Q: The target is an archaeal PadR family transcriptional regulator, or possibly one domain of it: MPIERLKKKTREELLWPYLLKLLLIEPAYAYELRKKVNENFGWKPPLTTSYTVLYRLERKEYITGTWEKEKGRPRKYYQITDKGEDLLKEGRSYFKDLQEKLFEDLDQLI

The starting design is a 91-residue minibinder: DELSEIKFELRQILGELKKEFQKVHEKIENLDEELEKLEEMLKNSSSGDSEEIKKLIKEVDEEIIIYGKKEVKIVERIIEVDDLLEIVKEI

The two are predicted to dock like this:
Amino acid sequence: MPIERLKKKTREELLWPYLLKLLLIEPAYAYELRKKVNENFGWKPPLTTSYTVLYRLERKEYITGTWEKEKGRPRKYYQITDKGEDLLKEGRSYFKDLQEKLFEDLDQLI
Amino acid sequence: DELSEIKFELRQILGELKKEFQKVHEKIENLDEELEKLEEMLKNSSSGDSEEIKKLIKEVDEEIIIYGKKEVKIVERIIEVDDLLEIVKEI
């Protein structure tokens, strides 16, 4: 179904904006982020995908990761960077333009 | 043909890396559970047992660090194989 494929393409295949948005709200541990995506956006990303996207974002310096002790346990802790904020702004501009071009005049044409 | 065989081998490697990632991630979760049990035992312990429990906690913490580093390296390898698959798809 076209709409179900659109949802898939804009969820797990487009995970980075969800992760950057959550990290813009507050820094977080890697193990928390799958749950936070579910709580804030209503879908749960796959485990492997979540970690590979985080490490790609870190490699490109859109986020920074440090090993922090949480209750004495070393956990990977992520923060968004200025570069990551700029990327999220670019994504917003792209989706705004796309929405305007595809859908804004839809009711006028139907 | 040669390109199809390369894609097949890369997909096999990717599948094994994902399985290894899941095993390492699960091991870390099990170590986290063990640590919680040890911390509860420490909280409830008499003075005579507390030093041995603290030693066990330190050993579990060290294992978590080791497996955490292993997890990162597996993810890096998964990313490398994914990147290679994308290159081969465009040929």
């Amino acid at each position: 179904m076209p709409i179900e494929r659109l949802k898939k393409k804009t969820r797990e295949e487009l995970l980075w904006p969800y992760l950057l948005k959550l990290l813009l709200i507050e820094p977080a541990y890697a193990y928390e982020l799958r749950k936070k995506v579910n709580e804030n956006f209503g879908w749960k990303p796959p485990l492997t995908t979540s970690y590979t996207v985080l490490y790609r974002l870190e490699r490109k310096e859109y986020i920074t990761g440090t090993w922090e002790k949480e209750k004495g346990r070393p956990r990977k802790y992520y923060q968004i960077t200025d570069k990551g904020e700029d990327l999220l702004k670019e994504g917003r501009s792209y989706f705004k333009d796309l929405q305007e071009k595809l859908f804004e005049d839809l009711d006028q044409l139907i | 043909d040669e390109l199809s065989e390369i894609k097949f081998e890369l997909r096999q490697i990717l599948g094994e890396l994902k399985k290894e990632f899941q095993k390492v991630h699960e091991k870390i979760e099990n170590l986290d559970e063990e640590l919680e049990k040890l911390e509860e035992m420490l909280k409830n312990s008499s003075s005579g047992d507390s030093e041995e429990i603290k030693k066990l906690i330190k050993e579990v913490d060290e294992e978590i660090i080791i497996y955490g580093k292993k997890e990162v390296k597996i993810v890096e390898r998964i990313i490398e194989v994914d990147d290679l698959l994308e290159i081969v798809k465009e040929i």

How does it sit on the target?

A: All structures and binding effects here are computational predictions, with no experimental measurements behind them. Two binder helices make the contacts. From the first, K18, F21 and H25 lie against a helical patch formed by the target's L47, T48 and Y51, while D32, L35, E36 and E39 meet its R73 and R75. From the second, I64 touches target P74, and V72, V75, I78 and I79 line up along target Y51, T52, Y55 and R56. Binder D83 forms a salt bridge with that R56.

Q: Each mutant is compared with its parent, the best design so far. What do the binder substitutions F21N, E36K and I78K together do to binding?

A: They weaken predicted binding. In the parent, F21 packs against target L47, T48 and Y51, E36 pairs with R73, and I78 rests on T52. The mutant cannot be placed confidently. Losing two hydrophobic side chains and reversing a charge beside an arginine could each contribute.

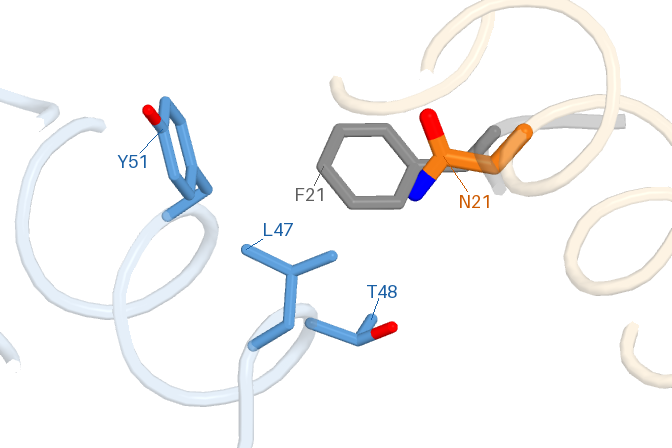
F21N near target L47, T48 and Y51, with the mutant laid onto the parent's pose, the old side chain gray, the new one orange and target residues blue. Only one of the repeated predictions is pictured each time, with dashes for its possible hydrogen bonds; the text goes by what most predictions agree on, which may be fewer bonds.

Q: How does F21W alone affect recognition of the target?

A: Predicted recognition suffers, and the binding pose becomes uncertain. Tryptophan is still aromatic, but its larger ring system may fit poorly where phenylalanine meets target L47, T48 and Y51.

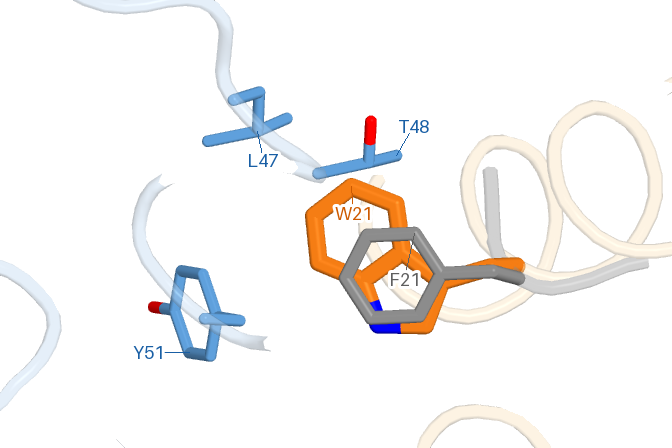
F21W with target L47, T48 and Y51.

Q: Does combining D32V, E39D and E71D give better affinity than the parent has?

A: No, predicted affinity is poorer, with no reliable pose. Valine removes the charge that pairs binder D32 with target R75, and aspartate shortens the reach of position 39 toward R73. Binder E71, also shortened, only grazes target Y51 and Y55 in the parent. The three effects cannot be separated.

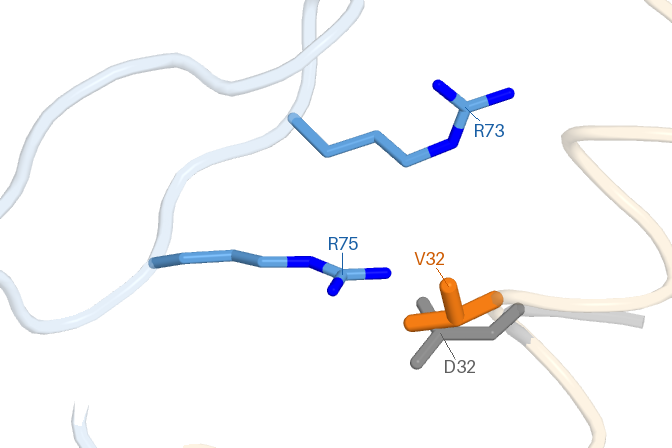
D32V with target R73 and R75.

Q: What does I64F do to binding?

A: It greatly strengthens predicted binding, and this mutant becomes the parent. Isoleucine touches target P74, whereas phenylalanine lies against R73 and R75. A flat aromatic ring plausibly suits arginine's long chain and planar, charged tip. Target R73 also trades its salt bridge with binder E36 for one with D61.

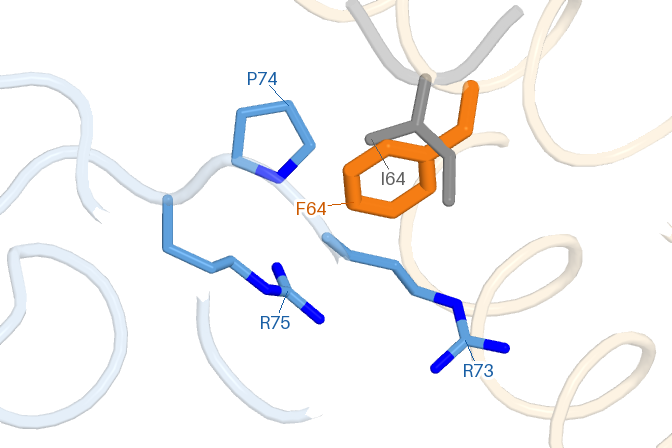
I64F with target R73, P74 and R75.

Q: How is recognition affected by E71F?

A: It suffers badly in the prediction, so the parent stays. Binder E71 only brushes target Y51, yet with phenylalanine there the complex has no dependable pose. That faint contact does not explain so large a loss.

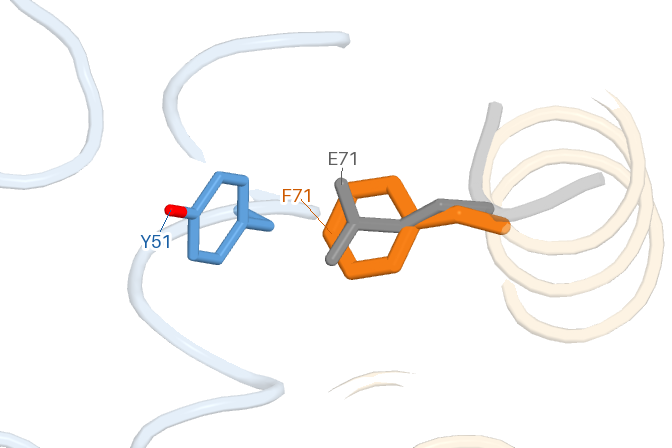
E71F with target Y51.

Q: Does I79V improve on the parent's affinity?

A: Yes, predicted affinity is far better, and V79 is carried forward. Both side chains touch target T52, Y55 and R56, so the local contacts offer no clear explanation. Being one carbon smaller, valine may let the helix settle differently. Elsewhere, binder D32 replaces D61 as a salt-bridge partner of target R73, I65 gains contact with P74, and E76 loses a hydrogen bond to Y55.

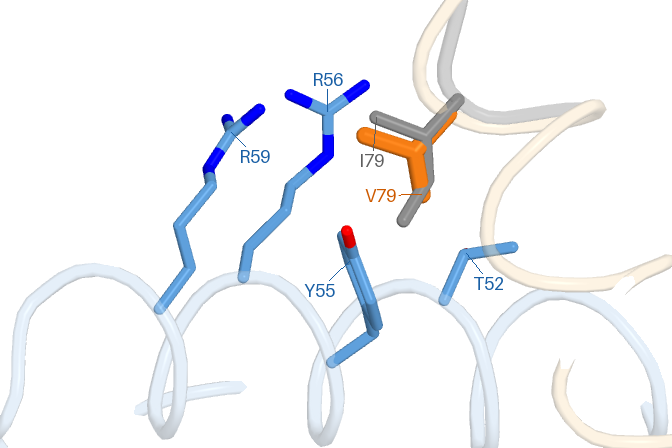
I79V with target T52, Y55, R56 and R59.

Q: What happens to binding with V75I?

A: Nothing notable; predicted binding holds steady, and the parent keeps valine. Isoleucine meets the same target residues, Y51, T52 and Y55. The site seems to accept an extra carbon without rewarding it.

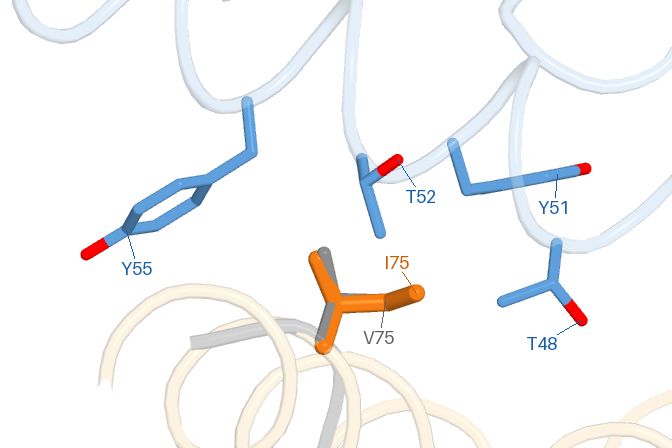
V75I with target T48, Y51, T52 and Y55.

Q: And how well does the binder recognise the target with V75D?

A: Far less well, the prediction says, and no convincing pose emerges. Valine nestles against target Y51, T52 and Y55. Aspartate there would probably have to shed water without finding a positive partner. Since isoleucine is tolerated, this position appears to need a nonpolar side chain.

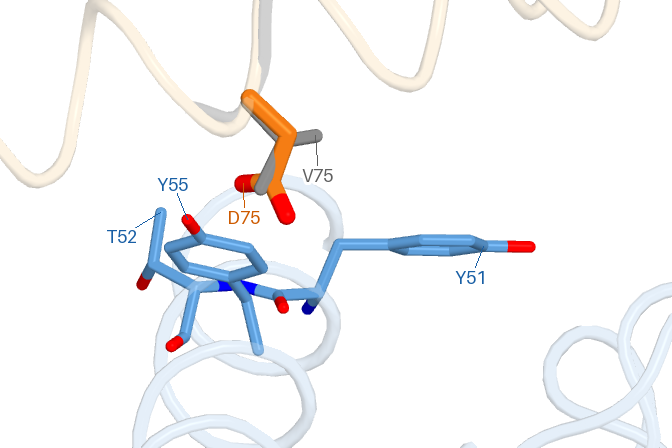
V75D with target Y51, T52 and Y55.

Q: Do I28V, D32N and E71W together raise affinity?

A: No, predicted affinity is much poorer. Binder position 28 loses its light touch on target R75, and neutral N32 only skims R73 and R75, where aspartate forms salt bridges with both. W71 does pack against target Y51, but binder F64 loses R75 and I65 loses P74. A loosened hold on the arginine segment is a plausible cause, though no single substitution can be blamed.

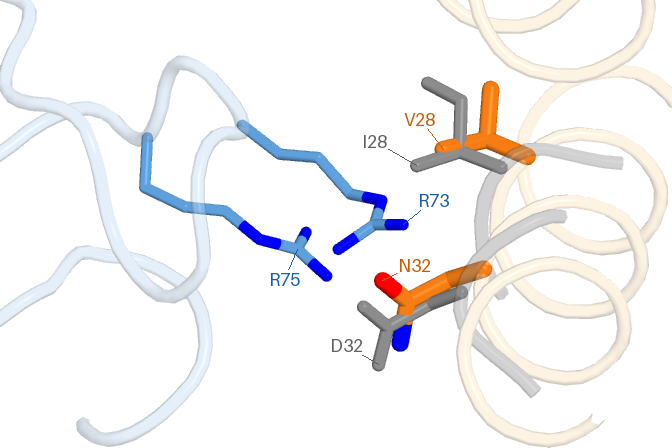
D32N and I28V with target R73 and R75.

Q: What do F64M, I65F and E71L do to binding?

A: Together they weaken predicted binding. Binder M64 keeps target R73 but loses R75, F65 touches P74 as isoleucine does, and L71 makes fuller contact with Y51. Giving up the ring that spans both arginines may be costly, although the other two substitutions could also be responsible.

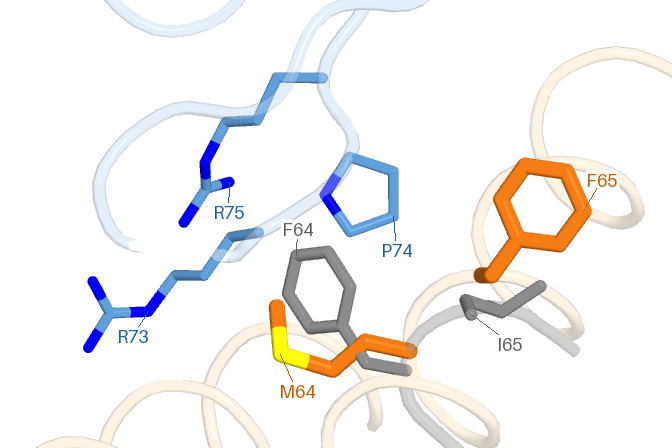
F64M and I65F with target R73, P74 and R75.

Q: What is the effect of E76K on recognition?

A: Predicted recognition looks essentially the same, and the parent is unchanged. Glutamate and lysine both lie against target Y55. That suggests the contact relies on the hydrocarbon stretch they share more than on their charge.

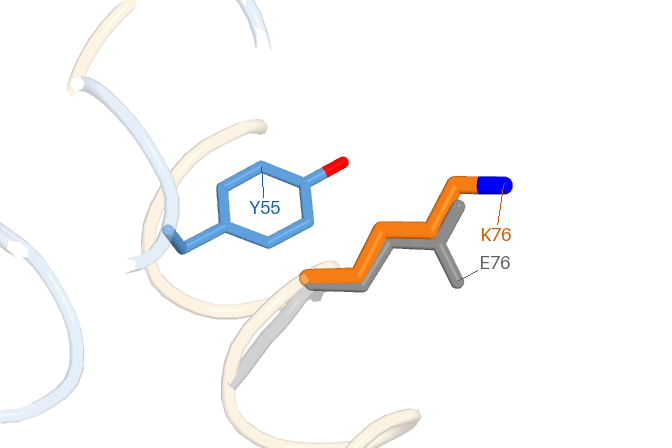
E76K with target Y55.

Q: Is affinity better with F21M, D32Y and D61Q?

A: No, it is predicted to be far poorer. Binder M21 retains target Y51 but loses L47 and T48. Y32 packs against R73 and R75 but cannot form aspartate's salt bridges, and position 61 shifts from grazing R73 to grazing G72. Binder I65 also loses P74. Both contact patches are disturbed, so either could account for the drop.

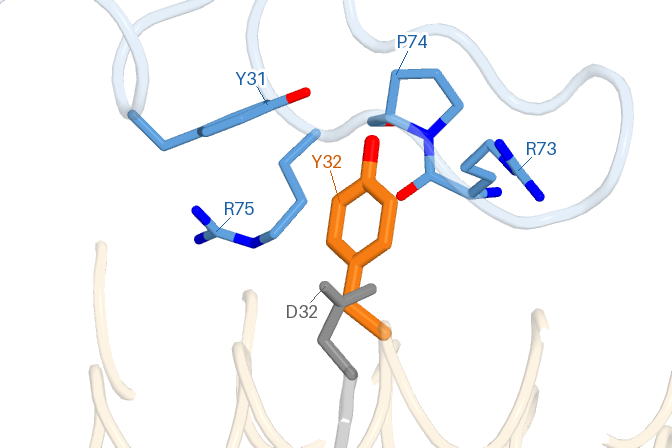
D32Y with target Y31, R73, P74 and R75.

Q: How does binding respond to E5P?

A: It holds steady in the prediction, and the substitution is not kept. Neither residue makes lasting contact with the target. Proline usually disrupts helices, but this close to the start of the binder's first helix it may disturb little.

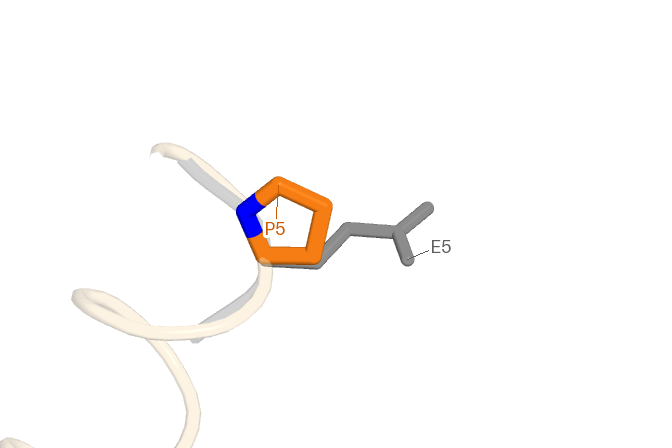
E5P, with no target residue close enough to be drawn.

Q: How do E36D, D61N and I65A affect recognition?

A: Predicted recognition improves, and all three pass into the new parent. Binder E36 has no stable target contact in the previous parent, whereas D36 forms salt bridges with target K71 and R73. N61 lightly touches G72 and R73, and A65 retains only slight contact with P74. Meanwhile binder F64 adds P74 to its partners, and D32 gains a backbone hydrogen bond with R73. The segment seems better seated, but the credit belongs to the set.

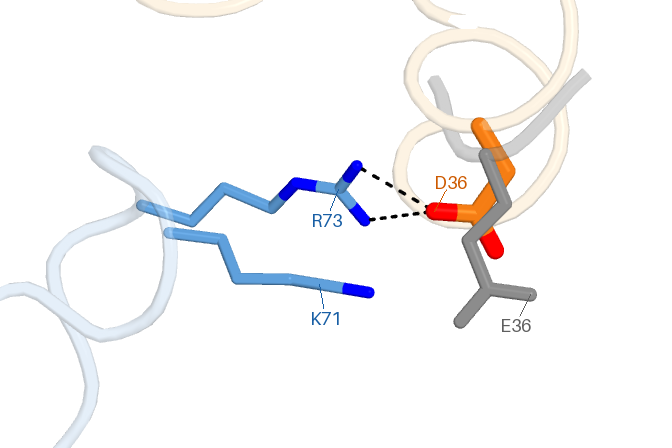
E36D with target K71 and R73.

Q: Do K18R, A65L and D82P give better affinity than this parent has?

A: No, predicted affinity falls sharply. Binder L65 packs against target W67 and P74, and binder K69 also reaches W67. However, R18 only brushes target T48, where lysine packs against it, and P82 loses aspartate's salt bridge with R56. Proline may also distort the second helix next to its contact residues. The added packing evidently does not compensate.

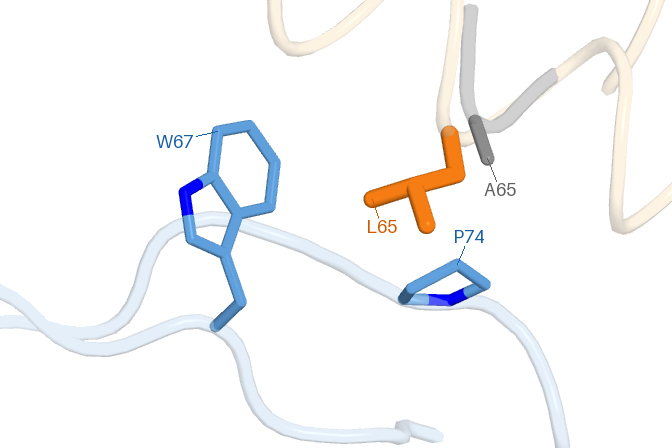
A65L with target W67 and P74.

Q: What do G68V, V72Q and E76K do to binding?

A: Nothing notable; predicted binding is about level, so the parent stands. Binder V68 packs against target W67, which glycine scarcely reaches. Q72 preserves valine's contact with W67, and K76 again rests on Y55. These positions may be permissive, or gains and losses may cancel.

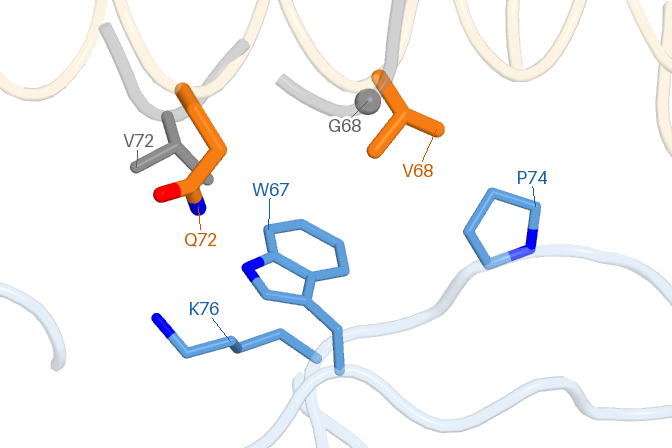
Binder V72Q and G68V with the target's W67, P74 and K76.

Q: Which design is best overall?

A: The one carrying E36D, D61N, I64F, I65A and I79V. It is predicted to bind far better than the starting design, with a confidently modelled interface.

Its sequence is: DELSEIKFELRQILGELKKEFQKVHEKIENLDEELDKLEEMLKNSSSGDSEEIKKLIKEVNEEFAIYGKKEVKIVERIVEVDDLLEIVKEI

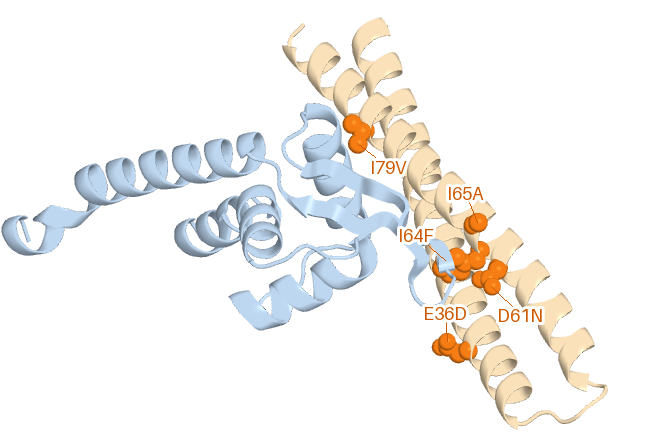
The whole final complex, with the target pale blue, the binder pale orange and side chains that differ from the start as orange spheres.

Q: What does this target want from a binder?

A: The predictions favor close-fitting nonpolar side chains against the target helix running from L47 to R59. That means phenylalanine at binder position 21, valine or isoleucine at 75, and valine over isoleucine at 79. Binder K18, H25 and I78 add packing, while D82 and D83 pair with target R56, and D83 also with R59.

At the target's basic segment from K71 to R75, they favor an aromatic ring at binder position 64, backed by acids at 32, 36 and 39. F64 and V79 each bring a large predicted gain on their own, whereas the evidence for the acids comes from contacts and combined substitutions. Binder position 76 accepts either charge.

The predictions argue against tryptophan at 21, aspartate at 75 and phenylalanine at 71. Every mutant that replaces F21, D32 or E71 fares worse, as does the one with proline at 82, though most carry other changes too. Added packing on target Y51 or W67 does not accompany any predicted improvement, so an extra contact is not enough reason to keep a substitution.